# A nanobody against 2-amino-1-hydroxyethylphosphonate dioxygenase

The target was the glycine-forming enzyme 2-amino-1-hydroxyethylphosphonate dioxygenase. The site comprised several helices and their adjoining loops, where charged residues bordered a hydrophobic patch and a stretch of exposed backbone. All structures and binding effects described here were computed, not measured.

Target sequence: MALTVEEIHGLYREHGHVAYSGEPVTQLEHALQSGLLAEAAGAHEALVAAAFLHDLGHLLNRQGETPSARGIDDLHQYYVLPFLRPLFSDAVLEPIRLHVDAKRCLCRTDAGYFESLSPDSVRSLALQGGIFSEEEMTAFLQRPFAVDALRLRRWDDTAKEEGKVTPDLAHYMAIVARQVRAA

Starting nanobody: EVQLVESGGGLVQPGGSLTLSCAASGFTFSRSLMAWYRQAPGKKRELVAGIFPEGIPYYMDSVKGRFTISRDNAKNSVYLQMNSLRAEDTAVYYCARSDSGTSFAADNYDSWGQGTLVTVSS

Computed backbone of the complex, before any changes:
């Protein structure tokens, strides 16, 4: 079953106040900060929308609209995509899908990145298959939207500042609405 | 019209250094993904380093720690500082840009310079 823009808005409005596990921010605050980081970096609006939406699966998983969503314990990023695919193009969806693997890539390419990961991120890295080999990194870097996924991953890692001032939910939902594919 | 003009290539001894420059025009430089590629004789063109619009660099393992990519958005320029050069670094070096910014694959770069030759030999 596909989500609508209004249903997405409602999920954040009604459920976004829950704690983002292990961090001093809520799920909504994490989403708002991710959107702000993308906007401040000058990203196209599709990537801003992707950054804002990338953790929506945590809200669906905790509030579960389907039984299959409850089985995605450590890789919530994949849970949301079936619900978003009717709404958005690959410019929104592929950065979300690929940012899981982007962590594996950054661990190989960026000095100090692995050491900066939270304990939860280290555990999920292991479950995903660990740090990329050179062959895996080379293949990943050539994928469409891999650049956007790498950018999104860096924003995701930093979008947990307590008390950070951001634009409000309505601001990012307007950007999200503009990314909906024409019917 | 997009133009990318590389300069700074030349002959250098192993262990030496060179700085490559790429002067860019005809597009919004500050929003573009920029990269250096190289092509050795008889080889495919390969990515050397990339740089995001916000200035964050990205390196292939073969050059990491020896090469530094940078950009100057005020001068519409990308640079490649190459240190500790080796014979296997001998290649034509190309500046490339992508407005979409979605991939480091060569076919996602929509504009290329003519190249500058770097020769590392004793």
């Amino acid at each position: 079953m596909a989500l609508t823009v209004e249903e997405i808005h409602g999920l954040y409005r009604e459920h976004g106040h829950v704690a983002y596990s292990g961090e001093p921010v809520t799920q909504l605050e994490h989403a708002l900060q991710s959107g702000l980081l993308a906007e401040a970096a000058g990203a196209h609006e599709a990537l801003v929308a992707a950054a804002f939406l990338h953790d929506l699966g945590h809200l669906l998983n905790r509030q579960g609209e389907t039984p299959s969503a409850r089985g995605i314990d450590d890789l919530h990023q994949y849970y949301v995509l079936p619900f978003l695919r009717p709404l958005f193009s690959d410019a929104v969806l592929e950065p979300i899908r690929l940012h899981v693997d982007a962590k594996r890539c950054l661990c190989r390419t960026d000095a100090g990145y692995f050491e900066s990961l939270s304990p939860d991120s280290v555990r999920s890295l292991a479950l995903q298959g660990g740090i990329f080999s050179e062959e895996e990194m080379t293949a990943f870097l050539q994928r469409p939207f891999a650049v956007d996924a790498l950018r999104l991953r860096r924003w995701d890692d930093t979008a947990k500042e307590e008390g950070k001032v951001t634009p409000d939910l309505a601001h990012y939902m307007a950007i999200v609405a503009r990314q909906v594919r024409a019917a | 019209e997009v133009q990318l003009v590389e300069s700074g290539g030349g002959l250098v001894q192993p262990g030496g250094s060179l700085t490559l420059s790429c002067a860019a025009s005809g597009f919004t430089f500050s929003r573009s993904l920029m990269a250096w590629y190289r092509q050795a004789p008889g080889k495919k063109r390969e990515l050397v380093a990339g740089i995001f619009p916000e200035g964050i660099p990205y390196y292939m393992d073969s050059v990491k720690g020896r090469f530094t990519i940078s950009r100057d958005n005020a001068k519409n320029s990308v640079y490649l500082q190459m240190n500790s050069l080796r014979a296997e670094d001998t290649a034509v070096y190309y500046c490339a840009r992508s407005d979409s910014g979605t991939s480091f694959a060569a076919d996602n770069y929509d504009s290329w310079g003519q190249g500058t030759l770097v020769t590392v030999s004793s």

Residues were numbered sequentially along each chain, without an antibody numbering scheme. At the outset, the binder's CDR3 hydrogen-bonded to the target backbone between L141 and V147, while CDR2 lay against target T109, L141, L150, R151 and R154. Each step made one swap in the incumbent, the best design up to that point.

## CDR3 along the target's exposed backbone

Step 1 made the swap A105G, removing a binder methyl group that rested on target Q142. The variant was predicted to engage the target less strongly than the incumbent did. It had no reliable pose, so any role for the lost contact or for glycine's flexibility remained conjecture.

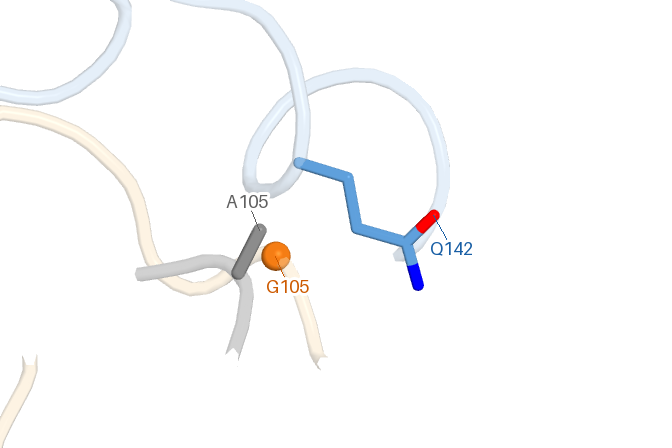
A105G beside target Q142, with the old side chain in gray, the new in orange and target residues in blue. Dashes in these pictures mark polar contacts in a single prediction; the text follows the consensus of the predictions, so the two can differ.

Step 2, S103Q, replaced a serine that hydrogen-bonded to the backbone of target L141, Q142 and R143. Predicted binding went down. The variant could not be placed with confidence, but glutamine may have been too long to reproduce serine's close bonds.

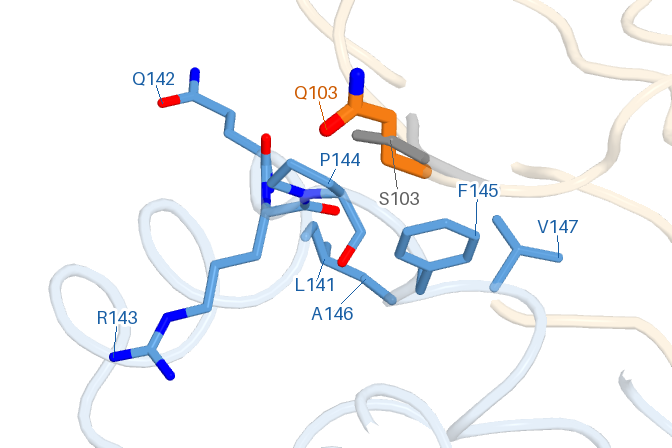
S103Q with the target stretch from L141 to V147.

Step 3, A105Y, put a large ring in place of the methyl against target Q142. The swap was classed as affinity-reducing in the prediction, and the binding geometry was uncertain. In this background, alanine apparently suited the position better than either size extreme.

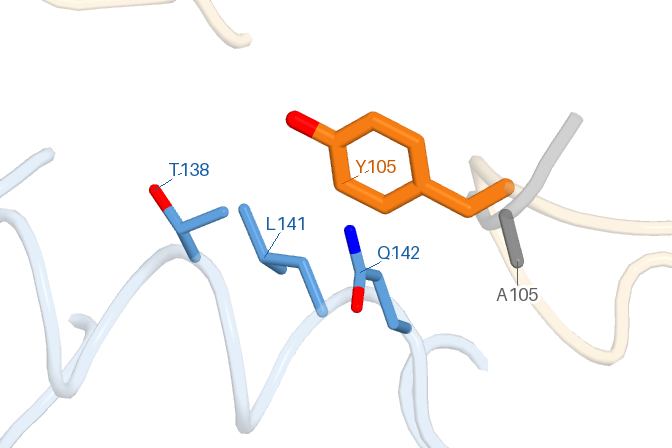
A105Y with target T138, L141 and Q142.

Step 4, S103L, removed the hydroxyl that bonded to the target backbone at L141 to R143. The modelled variant engaged less strongly than the incumbent. No dependable pose emerged, although leucine and glutamine together suggested a preference for a small polar residue.

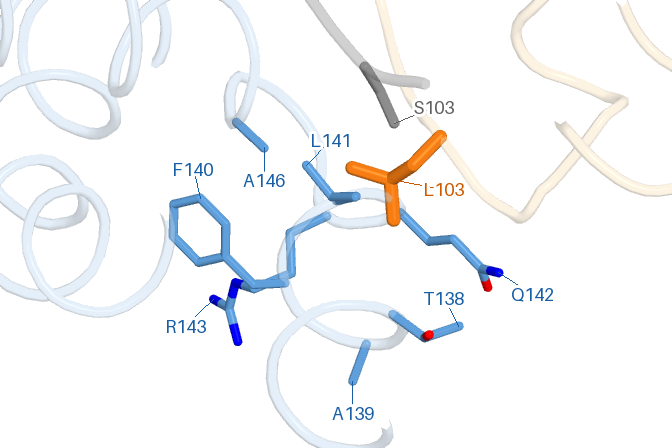
S103L laid onto the earlier design's pose, near target L141, Q142 and R143.

Step 5, G101L, added a side chain where glycine only grazed target V147 and D148. Computed binding fell. The new contacts could not be trusted, but the loop possibly needed glycine's small size or backbone freedom.

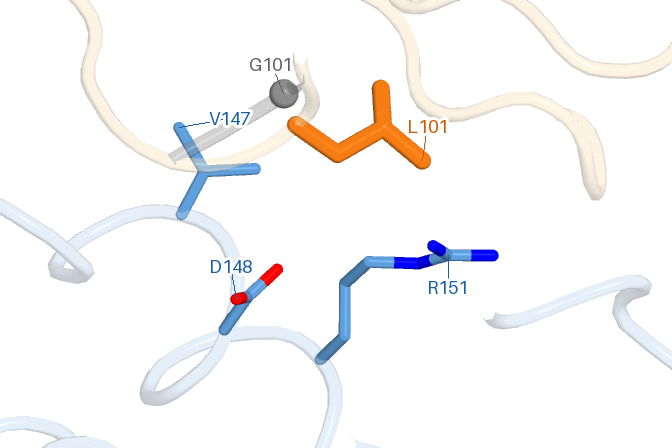
G101L with target V147, D148 and R151.

## CDR2 and the flanks of the hydrophobic patch

Step 6, E54L, replaced a glutamate that formed a salt bridge with target R151. The prediction classed it as affinity-reducing, and the starting design remained the incumbent. The pose was unresolved, leaving loss of the charge pair as a plausible but unconfirmed cause.

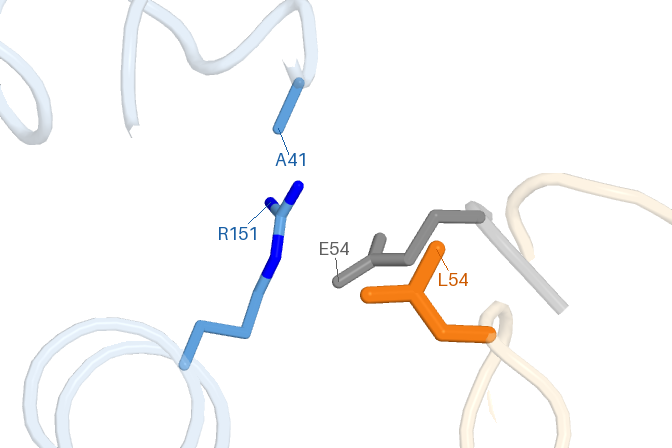
E54L with target A41 and R151.

Step 7, I56Y, changed an isoleucine that lay against target R154. The variant was predicted to engage more strongly than the incumbent and took its place. Tyrosine also lay against R154, and its ring probably suited the flat, charged guanidinium group better. Elsewhere, binder T102 gained a hydrogen bond to the backbone of target F145 and binder F104 reached target L150, while binder Y58 lost touch with target T109.

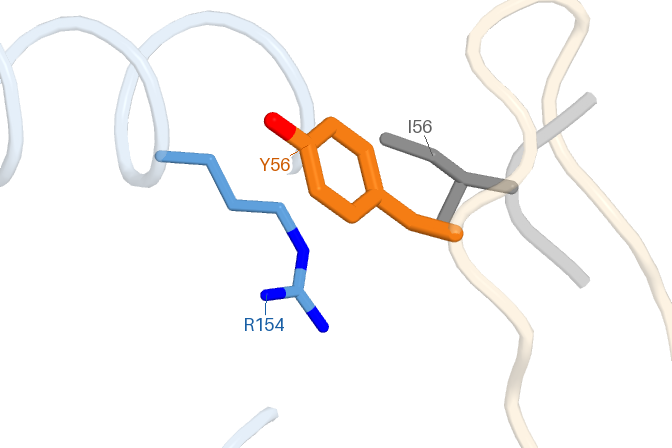
I56Y beside target R154.

Step 8, Y58L, replaced a tyrosine that now leaned on target L141. Predicted binding rose sharply, and I56Y/Y58L became the incumbent. Leucine touched both T109 and L141, and binder P53 met target R151. A compact aliphatic side chain seemed to fit this space better than a phenol ring.

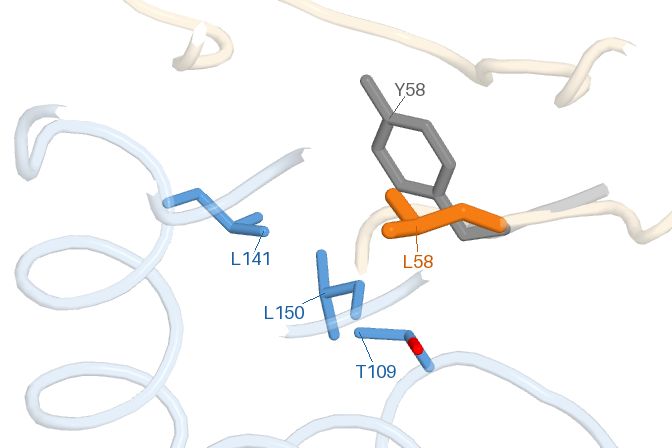
Y58L with target T109, L141 and L150.

Step 9 tried A105G in this new background, where the alanine still touched target Q142. The swap was computed to be affinity-neutral and was not kept. Glycine merely brushed target L141 and Q142. The improved CDR2 may have made the methyl dispensable, a reminder that a swap's effect can depend on the rest of the interface.

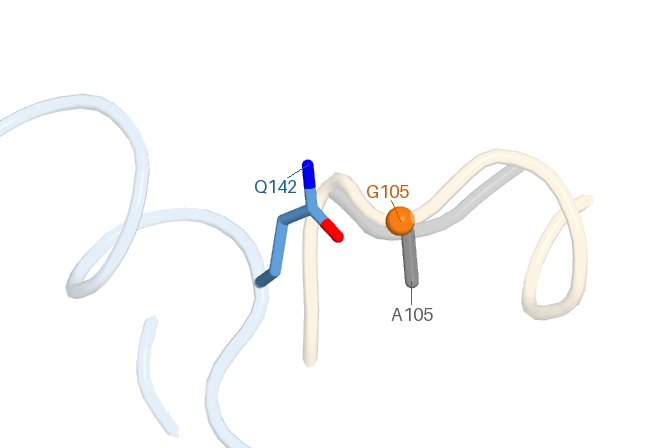
A105G beside target Q142.

Step 10, L58F, placed a ring where leucine contacted target T109 and L141. The variant was expected to engage less strongly than the incumbent, so leucine stayed. Phenylalanine kept both contacts and added target C105. Since both aromatic residues trailed leucine, shape probably mattered more than the number of neighbours touched.

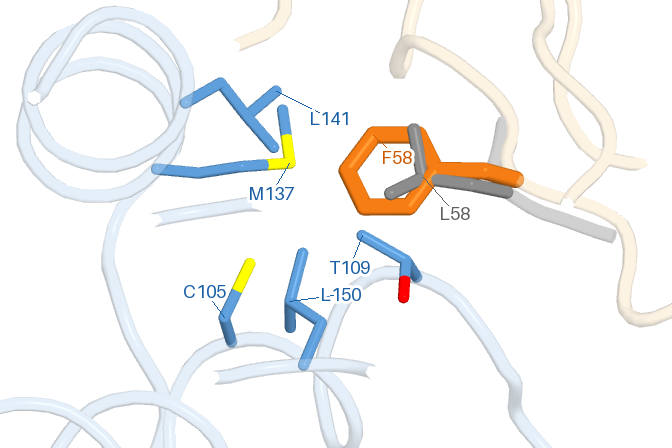
L58F with target C105, T109, M137, L141 and L150.

Step 11, Y56E, exchanged the ring lying on target R154 for a carboxylate. Predicted binding stayed put, and tyrosine was retained. Glutamate lay along R154 and formed a salt bridge with it, while binder S103 gained a hydrogen bond to the backbone of target L141. Charge pairing apparently served as well as an aromatic face.

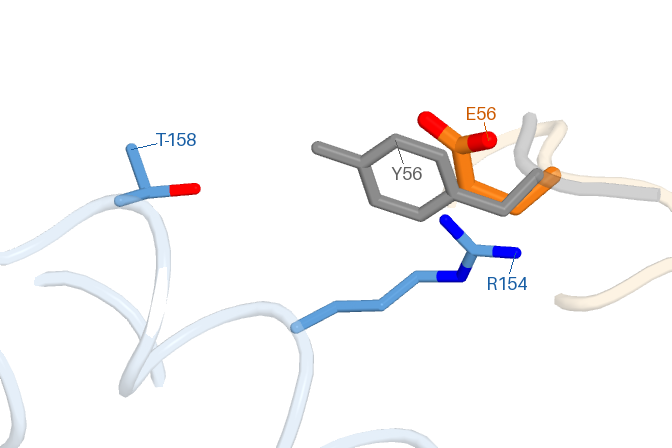
Y56E with target R154 and T158.

Step 12, Y56W, enlarged the same ring beside target R154. It was classed as affinity-neutral in the prediction, leaving the incumbent unchanged. Tryptophan spanned target R151 and R154, and the bond from binder S103 to target L141 appeared again. Tyrosine, glutamate and tryptophan can all interact favourably with arginine's charge, which may have been what isoleucine lacked.

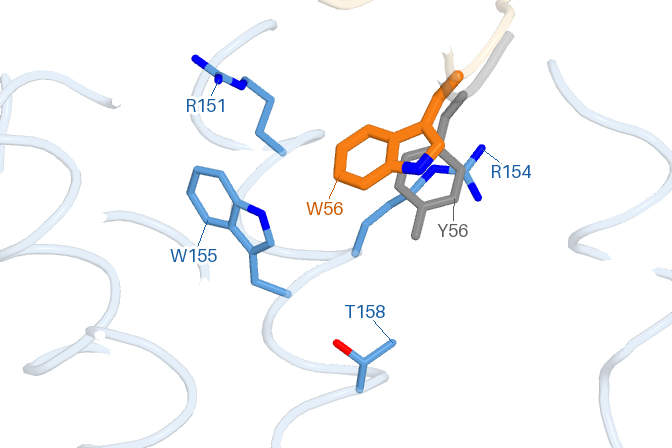
Y56W with target R151, R154, W155 and T158.

## CDR3 around target V147

Step 13, S98L, replaced a serine that had no consistent contact with the target. The modelled variant engaged more strongly, making I56Y/Y58L/S98L the incumbent. Leucine reached target V147, plausibly burying more hydrophobic surface.

The neighbouring contacts shifted too. Binder R31 gained contact with target A41 and a backbone hydrogen bond to target R151, and binder F52 met target R154. Binder L33 left V147, while binder E54 lost both its contact with A41 and its salt bridge with R151. The benefit may therefore have come partly from a resettling of the interface.

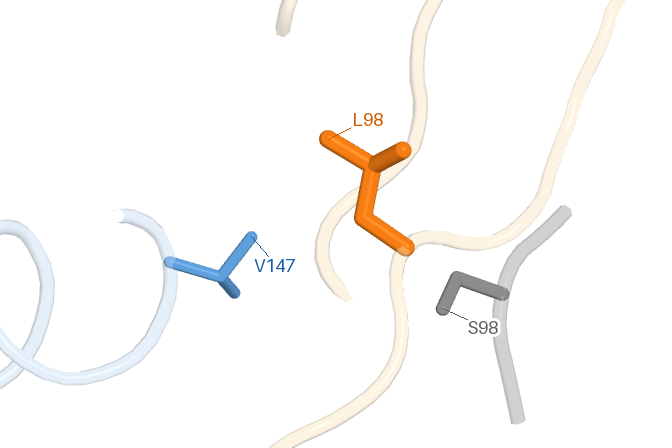
S98L beside target V147.

Step 14, F104H, altered a phenylalanine that nestled among target L141, A146, V147 and L150 and shared a main-chain hydrogen bond with L141. Computed binding dropped steeply, and the swap was discarded. Histidine retained only the V147 contact, and binder R31 lost its hold on target A41, G42 and R151. The polar ring was probably ill suited to burial in this hydrophobic patch.

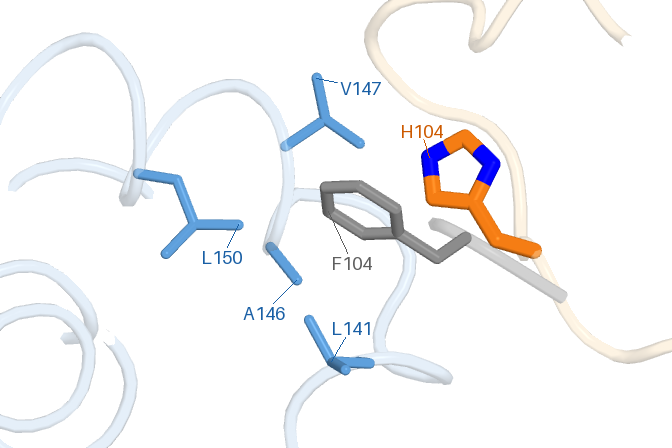
F104H with target L141, A146, V147 and L150.

Step 15, T102W, replaced a threonine whose backbone bonded to that of target F145, A146 and V147. The swap was predicted to be affinity-neutral and was not adopted. Tryptophan preserved those bonds, and binder G101 added a main-chain bond to F145. Recognition here seemed to depend chiefly on the backbone.

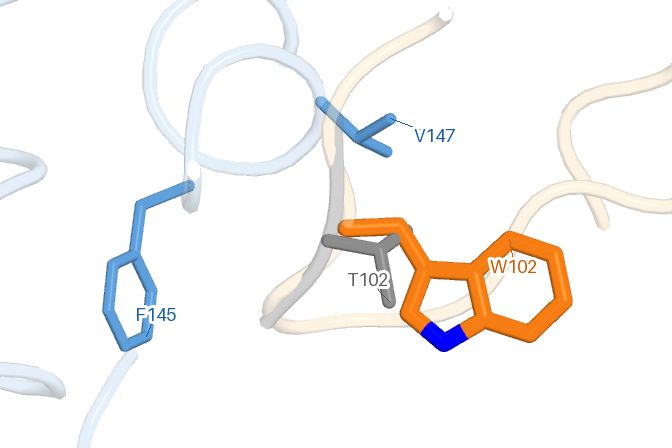
T102W with target F145 and V147.

Step 16, F104V, shrank the side chain seated among target L141, A146, V147 and L150. The variant was predicted to engage about as strongly as the incumbent, which stood. Valine touched only L141 but kept the main-chain bond to it, while binder F52 and P53 lost contact with target R151. Set beside histidine, this suggested that nonpolar character and the backbone bond counted for more than a ring.

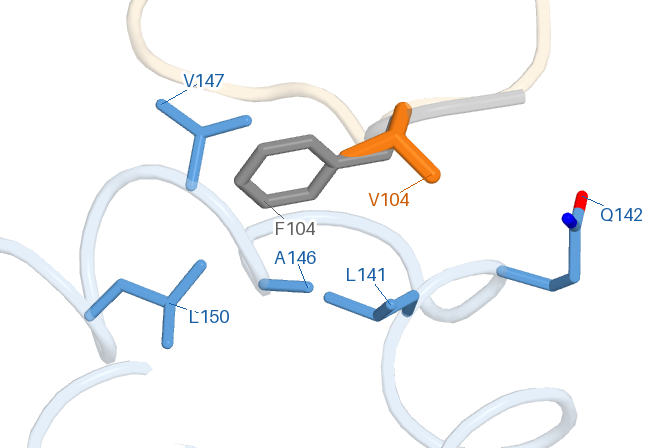
F104V with target L141, Q142, A146, V147 and L150.

## CDR1 at the rim

Step 17, R31Y, replaced an arginine that rested on target A41 and G42 and bonded through its backbone to target R151. Predicted binding held about level, and arginine was kept. Tyrosine made the same contacts, suggesting that they did not require a positive charge.

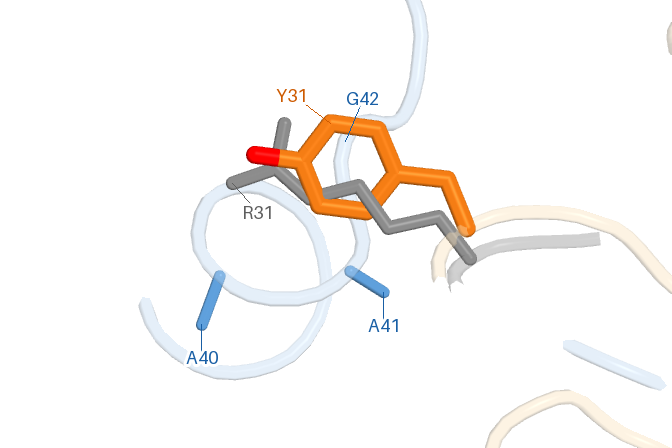
R31Y with target A40, A41 and G42.

## The interface as a whole

The best design was I56Y/Y58L/S98L. It was predicted to bind far better than the start, and its interface was modelled with confidence.

Final sequence: EVQLVESGGGLVQPGGSLTLSCAASGFTFSRSLMAWYRQAPGKKRELVAGIFPEGYPLYMDSVKGRFTISRDNAKNSVYLQMNSLRAEDTAVYYCARLDSGTSFAADNYDSWGQGTLVTVSS

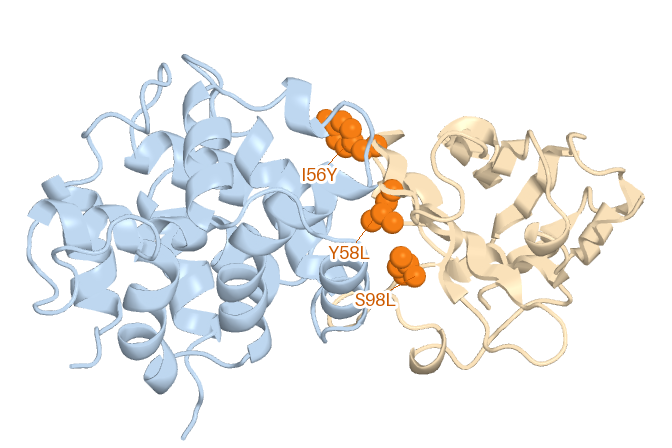
The final complex, with the target in pale blue, the binder in pale orange and side chains that differ from the start as orange spheres.

The predictions favoured a binder whose CDR3 paired with the target backbone through positions 102 and 104 and covered the adjacent hydrophobic patch. That called for a nonpolar residue at 104, either phenylalanine or valine, and leucine at 98 against target V147. In CDR2, they favoured leucine at 58 beside target T109, and an aromatic or acidic partner for target R154 at 56. Binder positions 31 and 102 tolerated the aromatic swaps tried, without predicted gain.

The changes to avoid were histidine at 104 above all, and aromatic rings at 58. Larger residues at 101, 103 and 105, and leucine at 54, also lowered predicted binding, although these were tested only in the starting design.